# Redesigning a minibinder for phosphoglycolate phosphatase

The target is phosphoglycolate phosphatase from the Nitrospinae/Tectomicrobia group.

Target sequence: MTERVHVLLFDVDGTLLLSGGAGRRALDGAFEELFGVPEAMKGISPNGLTDSIICREMFRTHLKREGTGEECDRLLDRYAGLLGWAVDESEAFTLMPGIPALLEALSIRPDVILGLGTGNIEQGARIKLGRAGLNRYFSFGGFGCDAAERAPLIEVGFRRGENIAEKTHPGAEAVRWVIGDTQYDVEAGRACGARVVAVATGGVGREALSEAKPDYLFADFSEPEGFMSMLDEAGPRPGAPPALPDR

Starting binder: MEELKKEFLELAEKYYEELIENGDGSGEEYYALDKFIEKLNAEEHYELFQALQEEFPGKEYYEEISSLFY

Here is the predicted structure of the unmutated complex.
């Protein structure tokens, strides 16, 4: 009998929380301080982008040149330095519906391994999650600092989660899941052989998410039993043979 | 909440029109909407984020406007 363990990678912004613009304000502040251009996030849609790609878009849009890797690193270091303050002062900071109850329910399942799959650099993700008291649920992830493109960072996150799974459930089949609020989560998860759970709590409309053809689509996570049923009933990813080691 | 939602949608429409007309959104409309969103409490913020999704889905610049909430 093949035991299964579910490795779940959650996106942050629009899936777990909204920072109330704190991320944007911290990036704006950092870019103004370093490069003299105020409000440089204006004109940039961050959905699906890693922090490093957002940085390059800020240079391209407002300075009309490519930013160097060193310039992006400096920008993100300063961004992280401003983000803690911006998040702490954000009265509009919001958890998505049902997230605390969902994460608590998932955290007590012996067949679930929780991680992050996010375009945020790790420090930024940890600052945002710290405000909401959610860091305790996520011991690992794939982050924007792991790769510039979303599918590669998601793969890094899965490799880390599968390493944990091998230690806690030796011989079990690891089932990959990406949970996110944009079509970019759907695309990246599919490229990594994951089941893709879309949730319509972010900036992309429900119809557009449906058009990306996720494996599952939720309005929100206010009823965590639906998520649990999904995990209990999920079969192998279509087209993939099960990996069936002994227990 | 209904009065706040009406005020918000009027600001969002002005910013959307600025983006369509100018392509960069650098005017007073961007600033006004940004400051409006900054002052929201958590419940108001989420409710207005959802209202935006209902009123502007599929429009050019929708993701830029929605990003002000992130």
């Amino acid at each position: 009998m093949t035991e299964r363990v579910h490795v779940l990678l959650f996106d942050v912004d629009g899936t777990l929380l909204l920072s109330g613009g704190a991320g944007r304000r911290a990036l704006d502040g950092a870019f103004e301080e370093l490069f003299g251009v105020p409000e440089a996030m204006k004109g940039i849609s961050p959905n699906g982008l890693t922090d490093s790609i957002i940085c390059r878009e800020m240079f391209r849009t407002h300075l009309k040149r490519e930013g160097t890797g060193e310039e992006c690193d400096r920008l993100l270091d300063r961004y992280a330095g401003l983000l803690g303050w911006a998040v702490d002062e954000s009265e509009a900071f919001t958890l998505m519906p049902g997230i605390p109850a969902l994460l608590e329910a998932l955290s007590i399942r012996p067949d679930v391994i929780l991680g992050l799959g996010t375009g945020n650099i790790e420090q930024g993700a940890r600052i945002k999650l710290g405000r909401a008291g959610l860091n305790r649920y996520f011991s690992f992830g794939g982050f924007g600092c792991d790769a510039a493109e979303r599918a590669p960072l998601i793969e890094v996150g899965f490799r880390r989660g599968e390493n944990i799974a091998e230690k806690t459930h030796p011989g079990a089949e690891a089932v990959r899941w990406v949970i996110g609020d944009t079509q970019y989560d759907v695309e990246a998860g599919r490229a990594c052989g994951a089941r893709v759970v879309a949730v319509a709590t972010g900036g992309v409309g429900r119809e557009a998410l449906s058009e990306a053809k996720p494996d599952y689509l939720f309005a929100d996570f206010s009823e965590p039993e639906g998520f649990m049923s999904m995990l209990d009933e999920a079969g192998p990813r279509p087209g993939a043979p099960p990996a069936l080691p002994d227990r | 909440m209904e009065e706040l939602k009406k005020e918000f949608l009027e600001l969002a429409e002005k910013y959307y029109e600025e983006l369509i007309e100018n392509g960069d959104g650098s005017g007073e409309e961007y600033y006004a909407l940004d400051k409006f969103i900054e002052k929201l409490n958590a419940e108001e913020h989420y409710e207005l984020f959802q209202a935006l999704q209902e009123e502007f889905p599929g429009k050019e610049y929708y993701e830029e406007i929605s990003s002000l909430f992130y």

All structures and binding outcomes here are computed predictions, not measurements.

## Round 1

What do the binder mutations D24->N, D34->M, I37->Q and L40->A do together? D34 in helix 2 forms a salt bridge with target R24, and loop residue L40 shares a backbone hydrogen bond with target A92. D24 and I37 only graze the target.

Result: The variant comes out behind the starting design in the prediction. It has no reliable placement on the target, and losing the salt bridge may contribute.

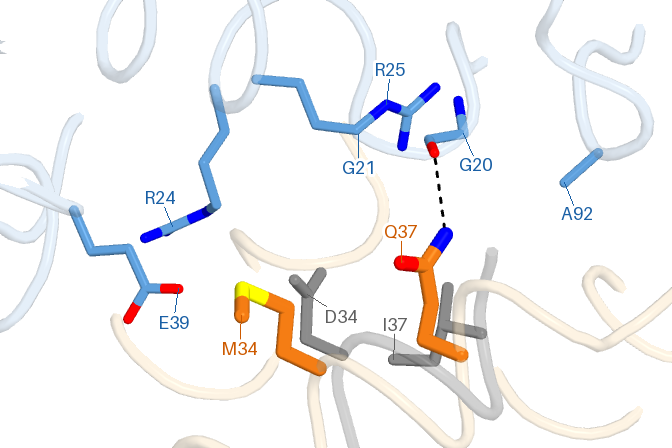
I37->Q and D34->M near target R24, R25 and A92, with old side chains gray, new ones orange and target residues blue. Dashes in these pictures mark polar contacts in a single prediction; the text goes by what most predictions agree on, which may be fewer bonds.

## Round 2

How does the binder fare with N41->I, H45->D, F49->Y and S67->T? In helix 3, H45 rests against target L18, G20 and A92, and F49 against target L18, G202 and G203. S67 meets target P46, while N41 brushes target E91 and A92.

Result: The calculation strongly disfavors the set and finds no dependable pose. Added charge and polarity beside hydrophobic target L18 could be responsible.

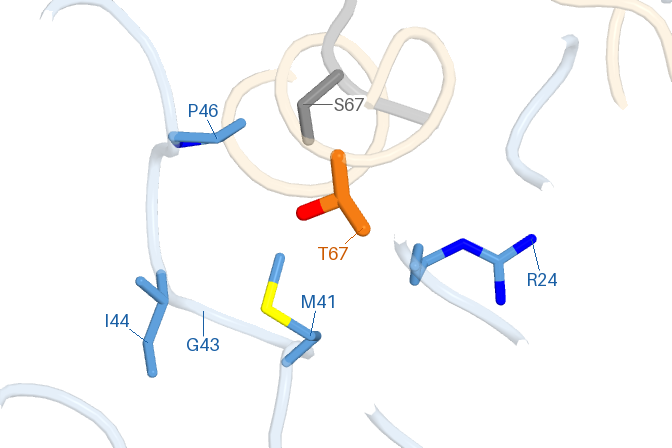
S67->T beside target I44 and P46.

## Round 3

What follows from Q50->L, Y62->R, F69->Q and Y70->S? Binder Y62 and Y70 hydrogen-bond to the backbone of target G203. The backbones of F69 and Y70 pair with target G20 and S19, respectively, and Q50 has no lasting contact.

Result: The predicted effect is strongly negative. The binding position becomes uncertain, perhaps because several C-terminal anchors change at once.

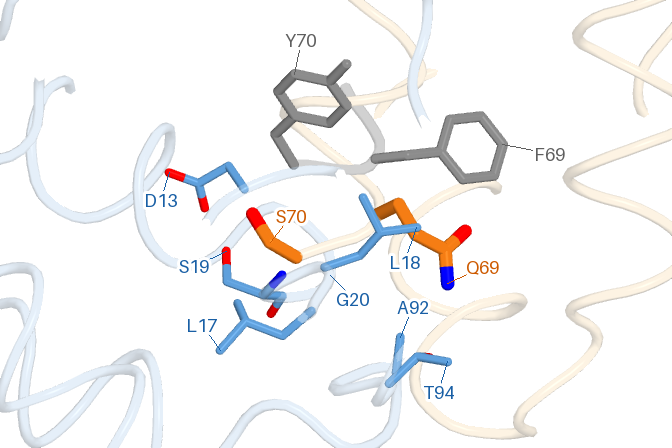
Y70->S and F69->Q, overlaid on the earlier pose, near target D13, S19 and G20.

## Round 4

What does F69->A do alone? This helix 4 residue bonds to target G20 through its backbone.

Result: The variant falls far behind in the prediction, with no settled pose. Alanine could make the same backbone bond, so a larger side chain may help position the binder's tail.

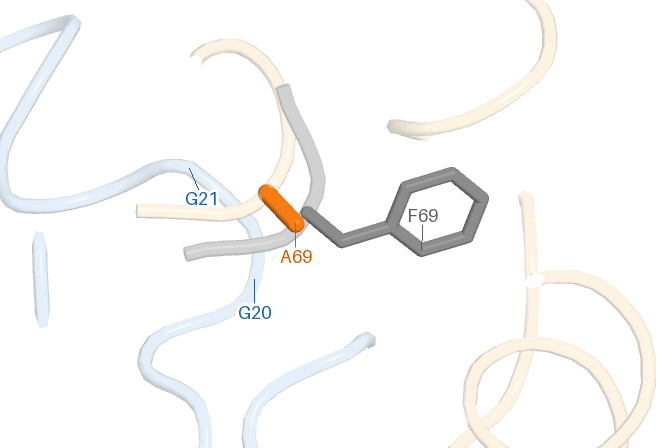
F69->A beside target G20 and G21.

## Round 5

How do Y30->R and A42->L compare with the running best? Y30 in helix 2 lies against target E39 and K42. A42 begins helix 3, its backbone bonded to target E91 and T94.

Result: The pair is heavily disfavored by the calculation and cannot be placed reliably. Leucine may crowd a close backbone approach, or arginine may replace the aromatic ring poorly.

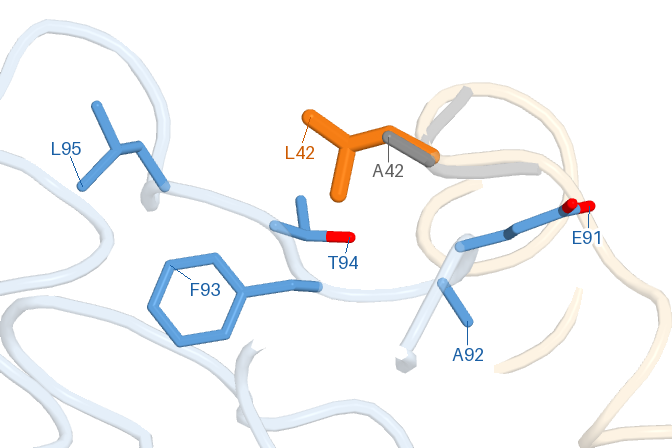
A42->L, overlaid on the earlier pose, near target E91 and T94.

## Round 6

What happens with F69->M, at the binder position whose backbone pairs with target G20?

Result: The variant comes out ahead in the prediction and becomes the running best. M69 only skims target L18, G20 and G21, but binder Y70 gains a backbone bond to target G20, and binder Y62 reaches target V204. Methionine may supply hydrophobic bulk that alanine lacks while flexing enough to let the tail settle.

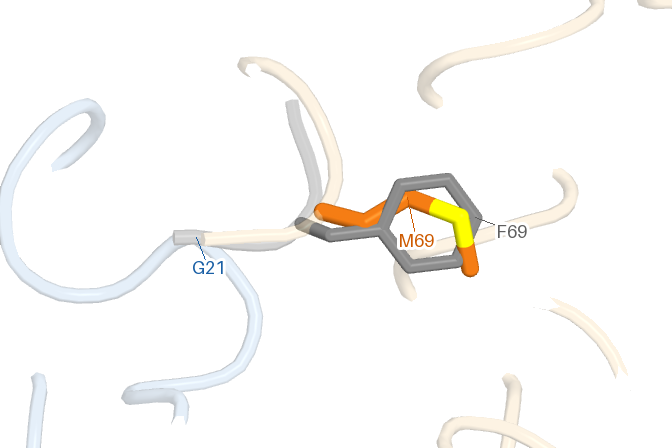
F69->M beside target G21.

## Round 7

What is the effect of L40->W? In the running best, this loop leucine lightly touches target E91 and A92.

Result: The predicted effect is large and negative, leaving no trustworthy pose. Such faint contacts do not explain it, though tryptophan might distort the turn into helix 3.

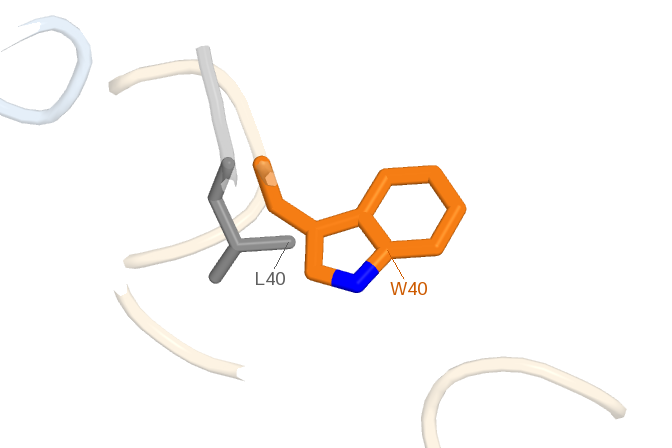
L40->W, with no target residue close enough to draw.

## Round 8

What do D24->I and G27->S change? Neither binder residue, D24 in a loop or G27 in helix 2, keeps steady contact with the target.

Result: The calculation strongly favors the pair, and both carry forward. I24 rests on target G43, and S27 hydrogen-bonds to target E39. Binder G25 and E64 gain bonds to target K42 and G43, respectively. The hydrophobic side chain and new hydroxyl appear to extend the interface, though their shares cannot be separated.

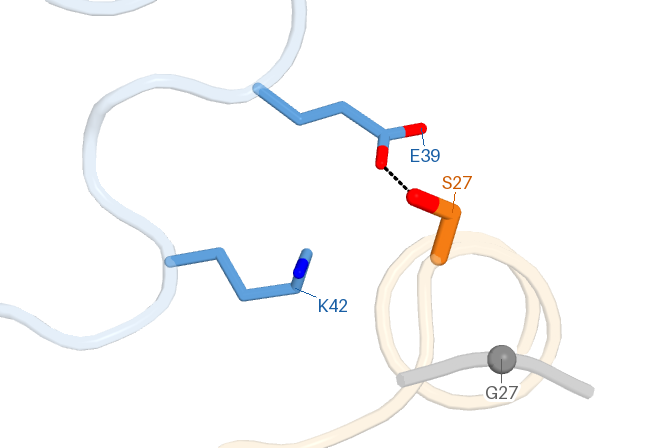
G27->S near target E39 and K42.

## Round 9

How does Y30->L fare? Binder Y30 now nestles among target R24, E39, M41 and K42 and hydrogen-bonds to target D28.

Result: It lands far behind in the prediction. L30 retains only target K42, and binder I24 and D34 also lose packing. Tyrosine's broad ring and hydroxyl probably span this charged patch in a way leucine cannot.

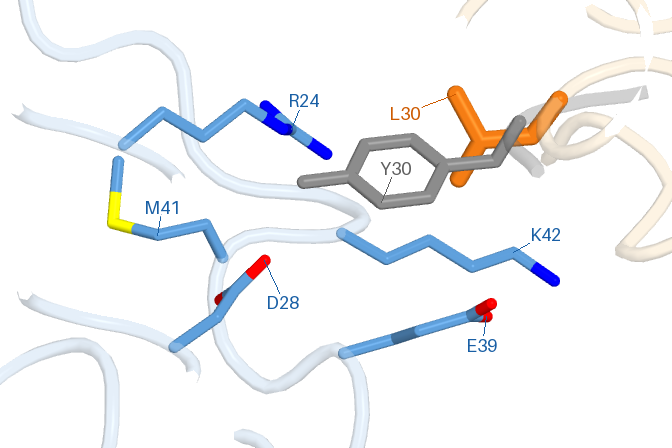
Y30->L among target R24, D28, E39, M41 and K42.

## Round 10

What comes of L19->I, Y31->K, Q53->K and L68->F? Binder L19 in helix 1 has no stable target contact, and Y31 grazes target E39. Q53 in helix 3 bonds to the backbone of target G202, while L68 in helix 4 meets target R24 through packing and a backbone bond.

Result: The predicted effect is positive, and all four join the running best. K53 bonds to the backbones of target A200 and G202 and lies along target G203 to G205. K31 packs against target E39 and F68 against target R24, while I19 stays off the interface. Lysine's long chain and amine plausibly suit the exposed backbone around target G202, but no mutation is isolated.

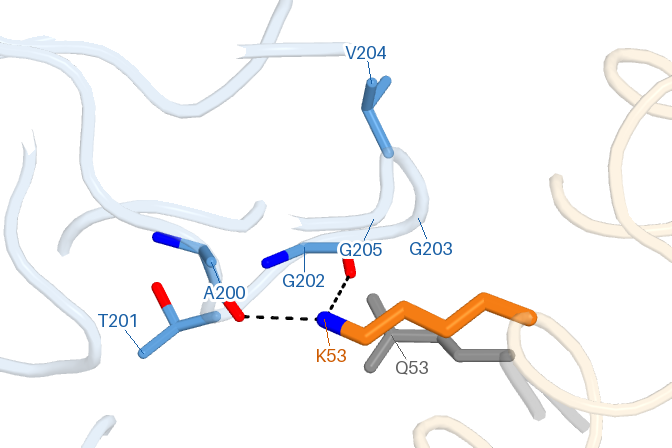
Q53->K along target A200 to G205.

## Round 11

Where do S26->D, E38->W, H45->F and S67->A leave the design? Besides packing, binder H45 now hydrogen-bonds to target A92 and T94. S26 brushes target K42, E38 brushes target R25, and S67 sits against target P46.

Result: The set is disfavored by the calculation. W38 adds broad packing, including target R25, A86 and S90, but F45 packs without hydrogen bonds and binder E64 releases target G43. These losses may outweigh the added surface.

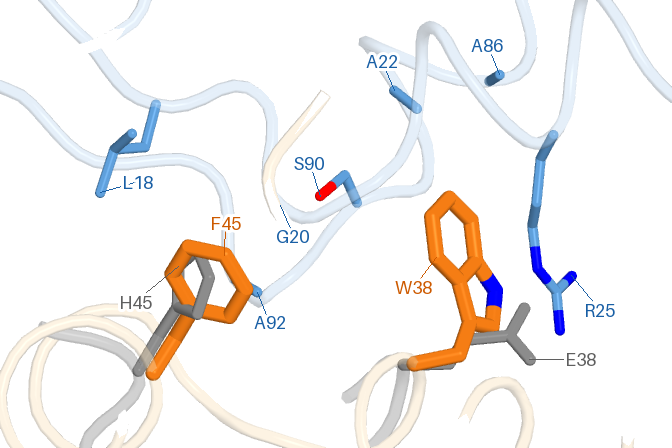
H45->F and E38->W near target L18, R25, S90 and A92.

## Round 12

What about H45->N alone? The binder's histidine touches target L18 and G20 and bonds to target A92 and T94.

Result: The prediction is about level, so the running best stays. N45 keeps the hydrogen bonds but gives up target L18 and G20, suggesting that polar bonding matters more here than a ring.

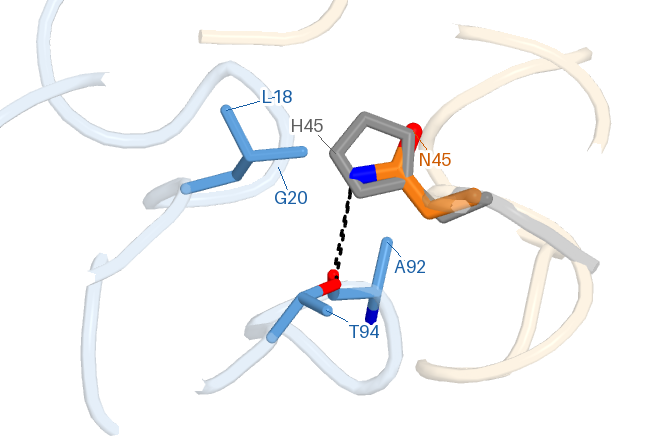
H45->N near target L18, G20, A92 and T94.

## Round 13

How do Y30->F, A42->L, K53->I and S66->G perform? Binder Y30 bonds to target D28, A42 to target E91 and T94, and K53 to target A200 and G202. S66 skims target N47.

Result: The variant trails far behind in the prediction and lacks a reliable pose. Removing the hydroxyl and amine could matter, as could enlarging A42, a mutation shared with round 5.

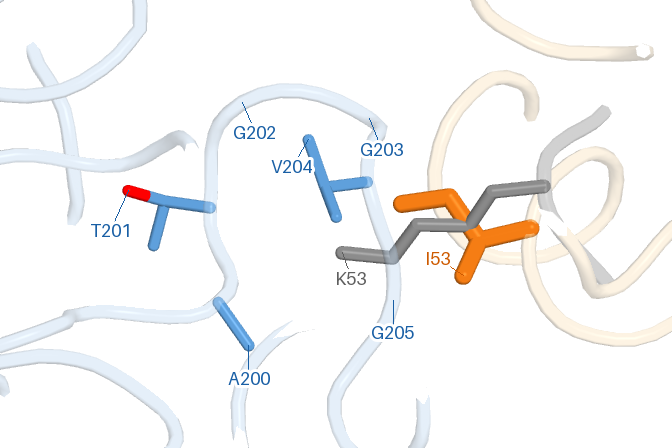
K53->I beside target A200 to G205.

## Round 14

What if H45->N is paired with Y70->I? H45 bonds to target A92 and T94. Terminal Y70 packs against target D13, G14 and L18, bonds to target D181 and G203, and pairs its backbone with target S19 and G20.

Result: The predicted effect is roughly neutral, and neither mutation is kept. N45 again preserves its hydrogen bonds. I70 loses the side-chain bonds but retains the backbone pairing and contact with target D13, so the tail's grip seems to depend mainly on its backbone.

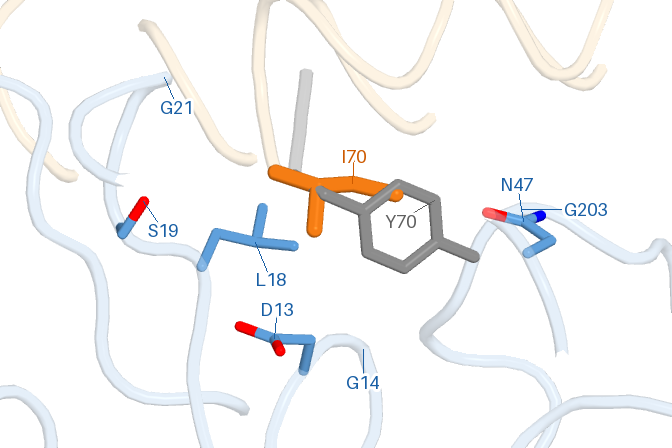
Y70->I near target D13, L18 and S19.

## Round 15

What do D34->L and F68->L bring? Binder D34 now forms salt bridges with target R24 and R25, and F68 leans on target R24.

Result: The pair comes out behind in the prediction. Both leucines touch target R24, but the salt bridges vanish. Lost charge pairing is a likely cause, although the ring at position 68 goes too.

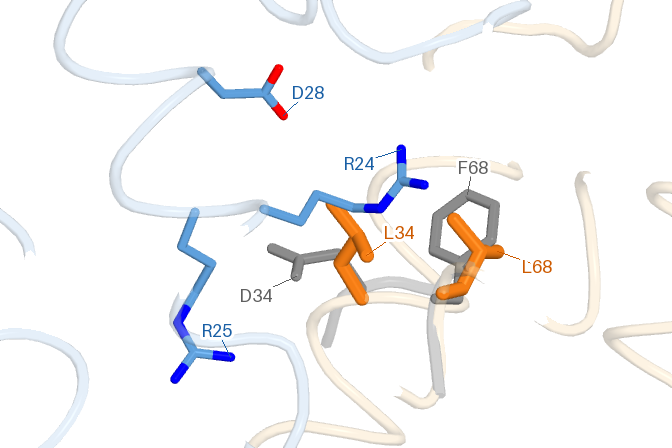
D34->L and F68->L near target R24, R25 and D28.

## Round 16

How does helix 3 respond to H45->K and Y46->Q? H45 bonds to target A92 and T94, and Y46 covers target M96 and P97.

Result: The calculation strongly disfavors the pair. K45 loses the bond to target T94, Q46 scarcely reaches target M96, and binder A42 loses its backbone bonds. The flexible polar replacements may seat the helix poorly.

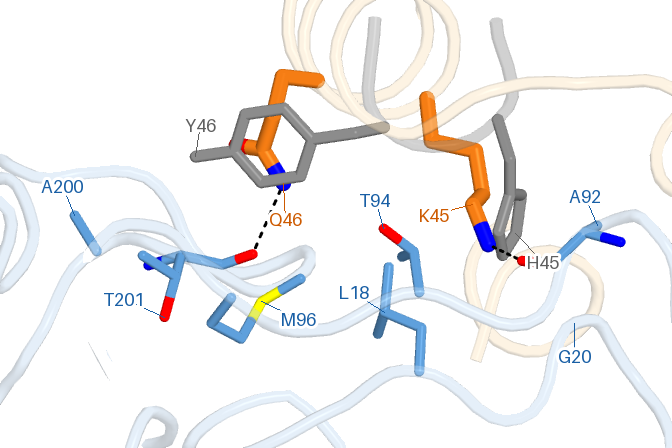
H45->K and Y46->Q near target A92, T94 and M96.

## Round 17

What happens with A42->H, Y46->W, F68->G and M69->D? Binder A42 bonds to target E91 and T94, Y46 covers target M96 and P97, F68 meets target R24, and M69 grazes target L18 and G20.

Result: The predicted effect is sharply negative, with no dependable placement. Crowding at helix 3 and lost hydrophobic bulk in helix 4 are both plausible causes.

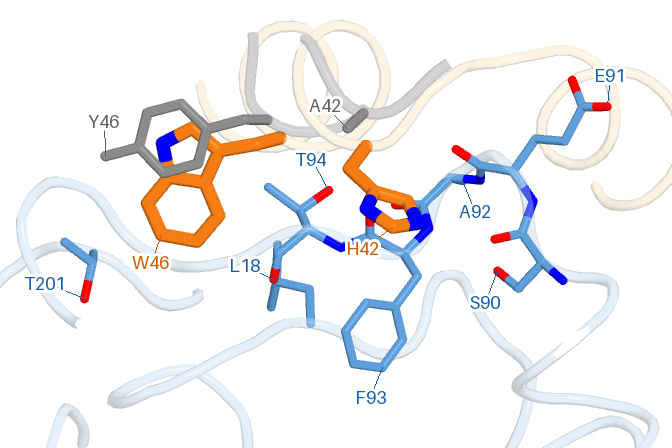
A42->H and Y46->W, overlaid on the earlier pose, near target E91, A92 and T94.

## What this target wants from a binder

The overall best design comes from round 10 and is far ahead of the start in the prediction, with a confidently modelled interface. It carries L19->I, D24->I, G27->S, Y31->K, Q53->K, L68->F and F69->M.

Final binder: MEELKKEFLELAEKYYEEIIENGIGSSEEYKALDKFIEKLNAEEHYELFQALKEEFPGKEYYEEISSFMY

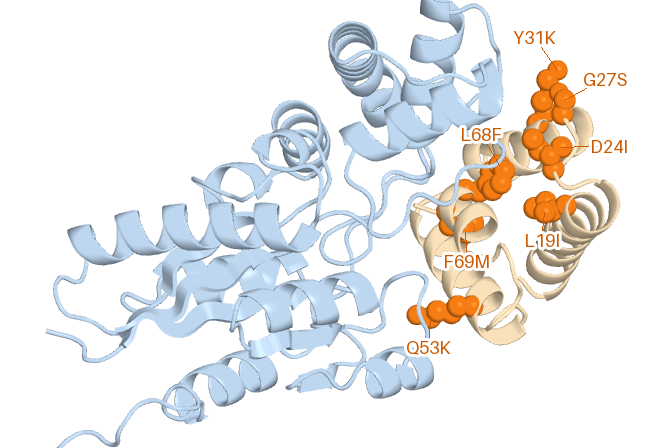
The final complex, with the target pale blue, the binder pale orange and side chains that differ from the start as orange spheres.

Against the target's charged patch, the predictions favor tyrosine at binder position 30 and, less certainly, an acid at 34. They also favor hydrophobic I24 together with hydroxyl-bearing S27.

In binder helix 3, they favor a compact hydrogen-bonding residue at 45, either histidine or asparagine. Combined mutations also point to a small residue at 42, the existing aromatics at 46 and 49, and lysine at 53. At the binder's tail, methionine leads at 69, while 70 accepts tyrosine or isoleucine with its backbone pairing intact.

The calculation disfavors leucine at binder position 30, tryptophan at 40 and alanine at 69, along with combinations that enlarge 42, put a charge at 45 or remove the acid at 34.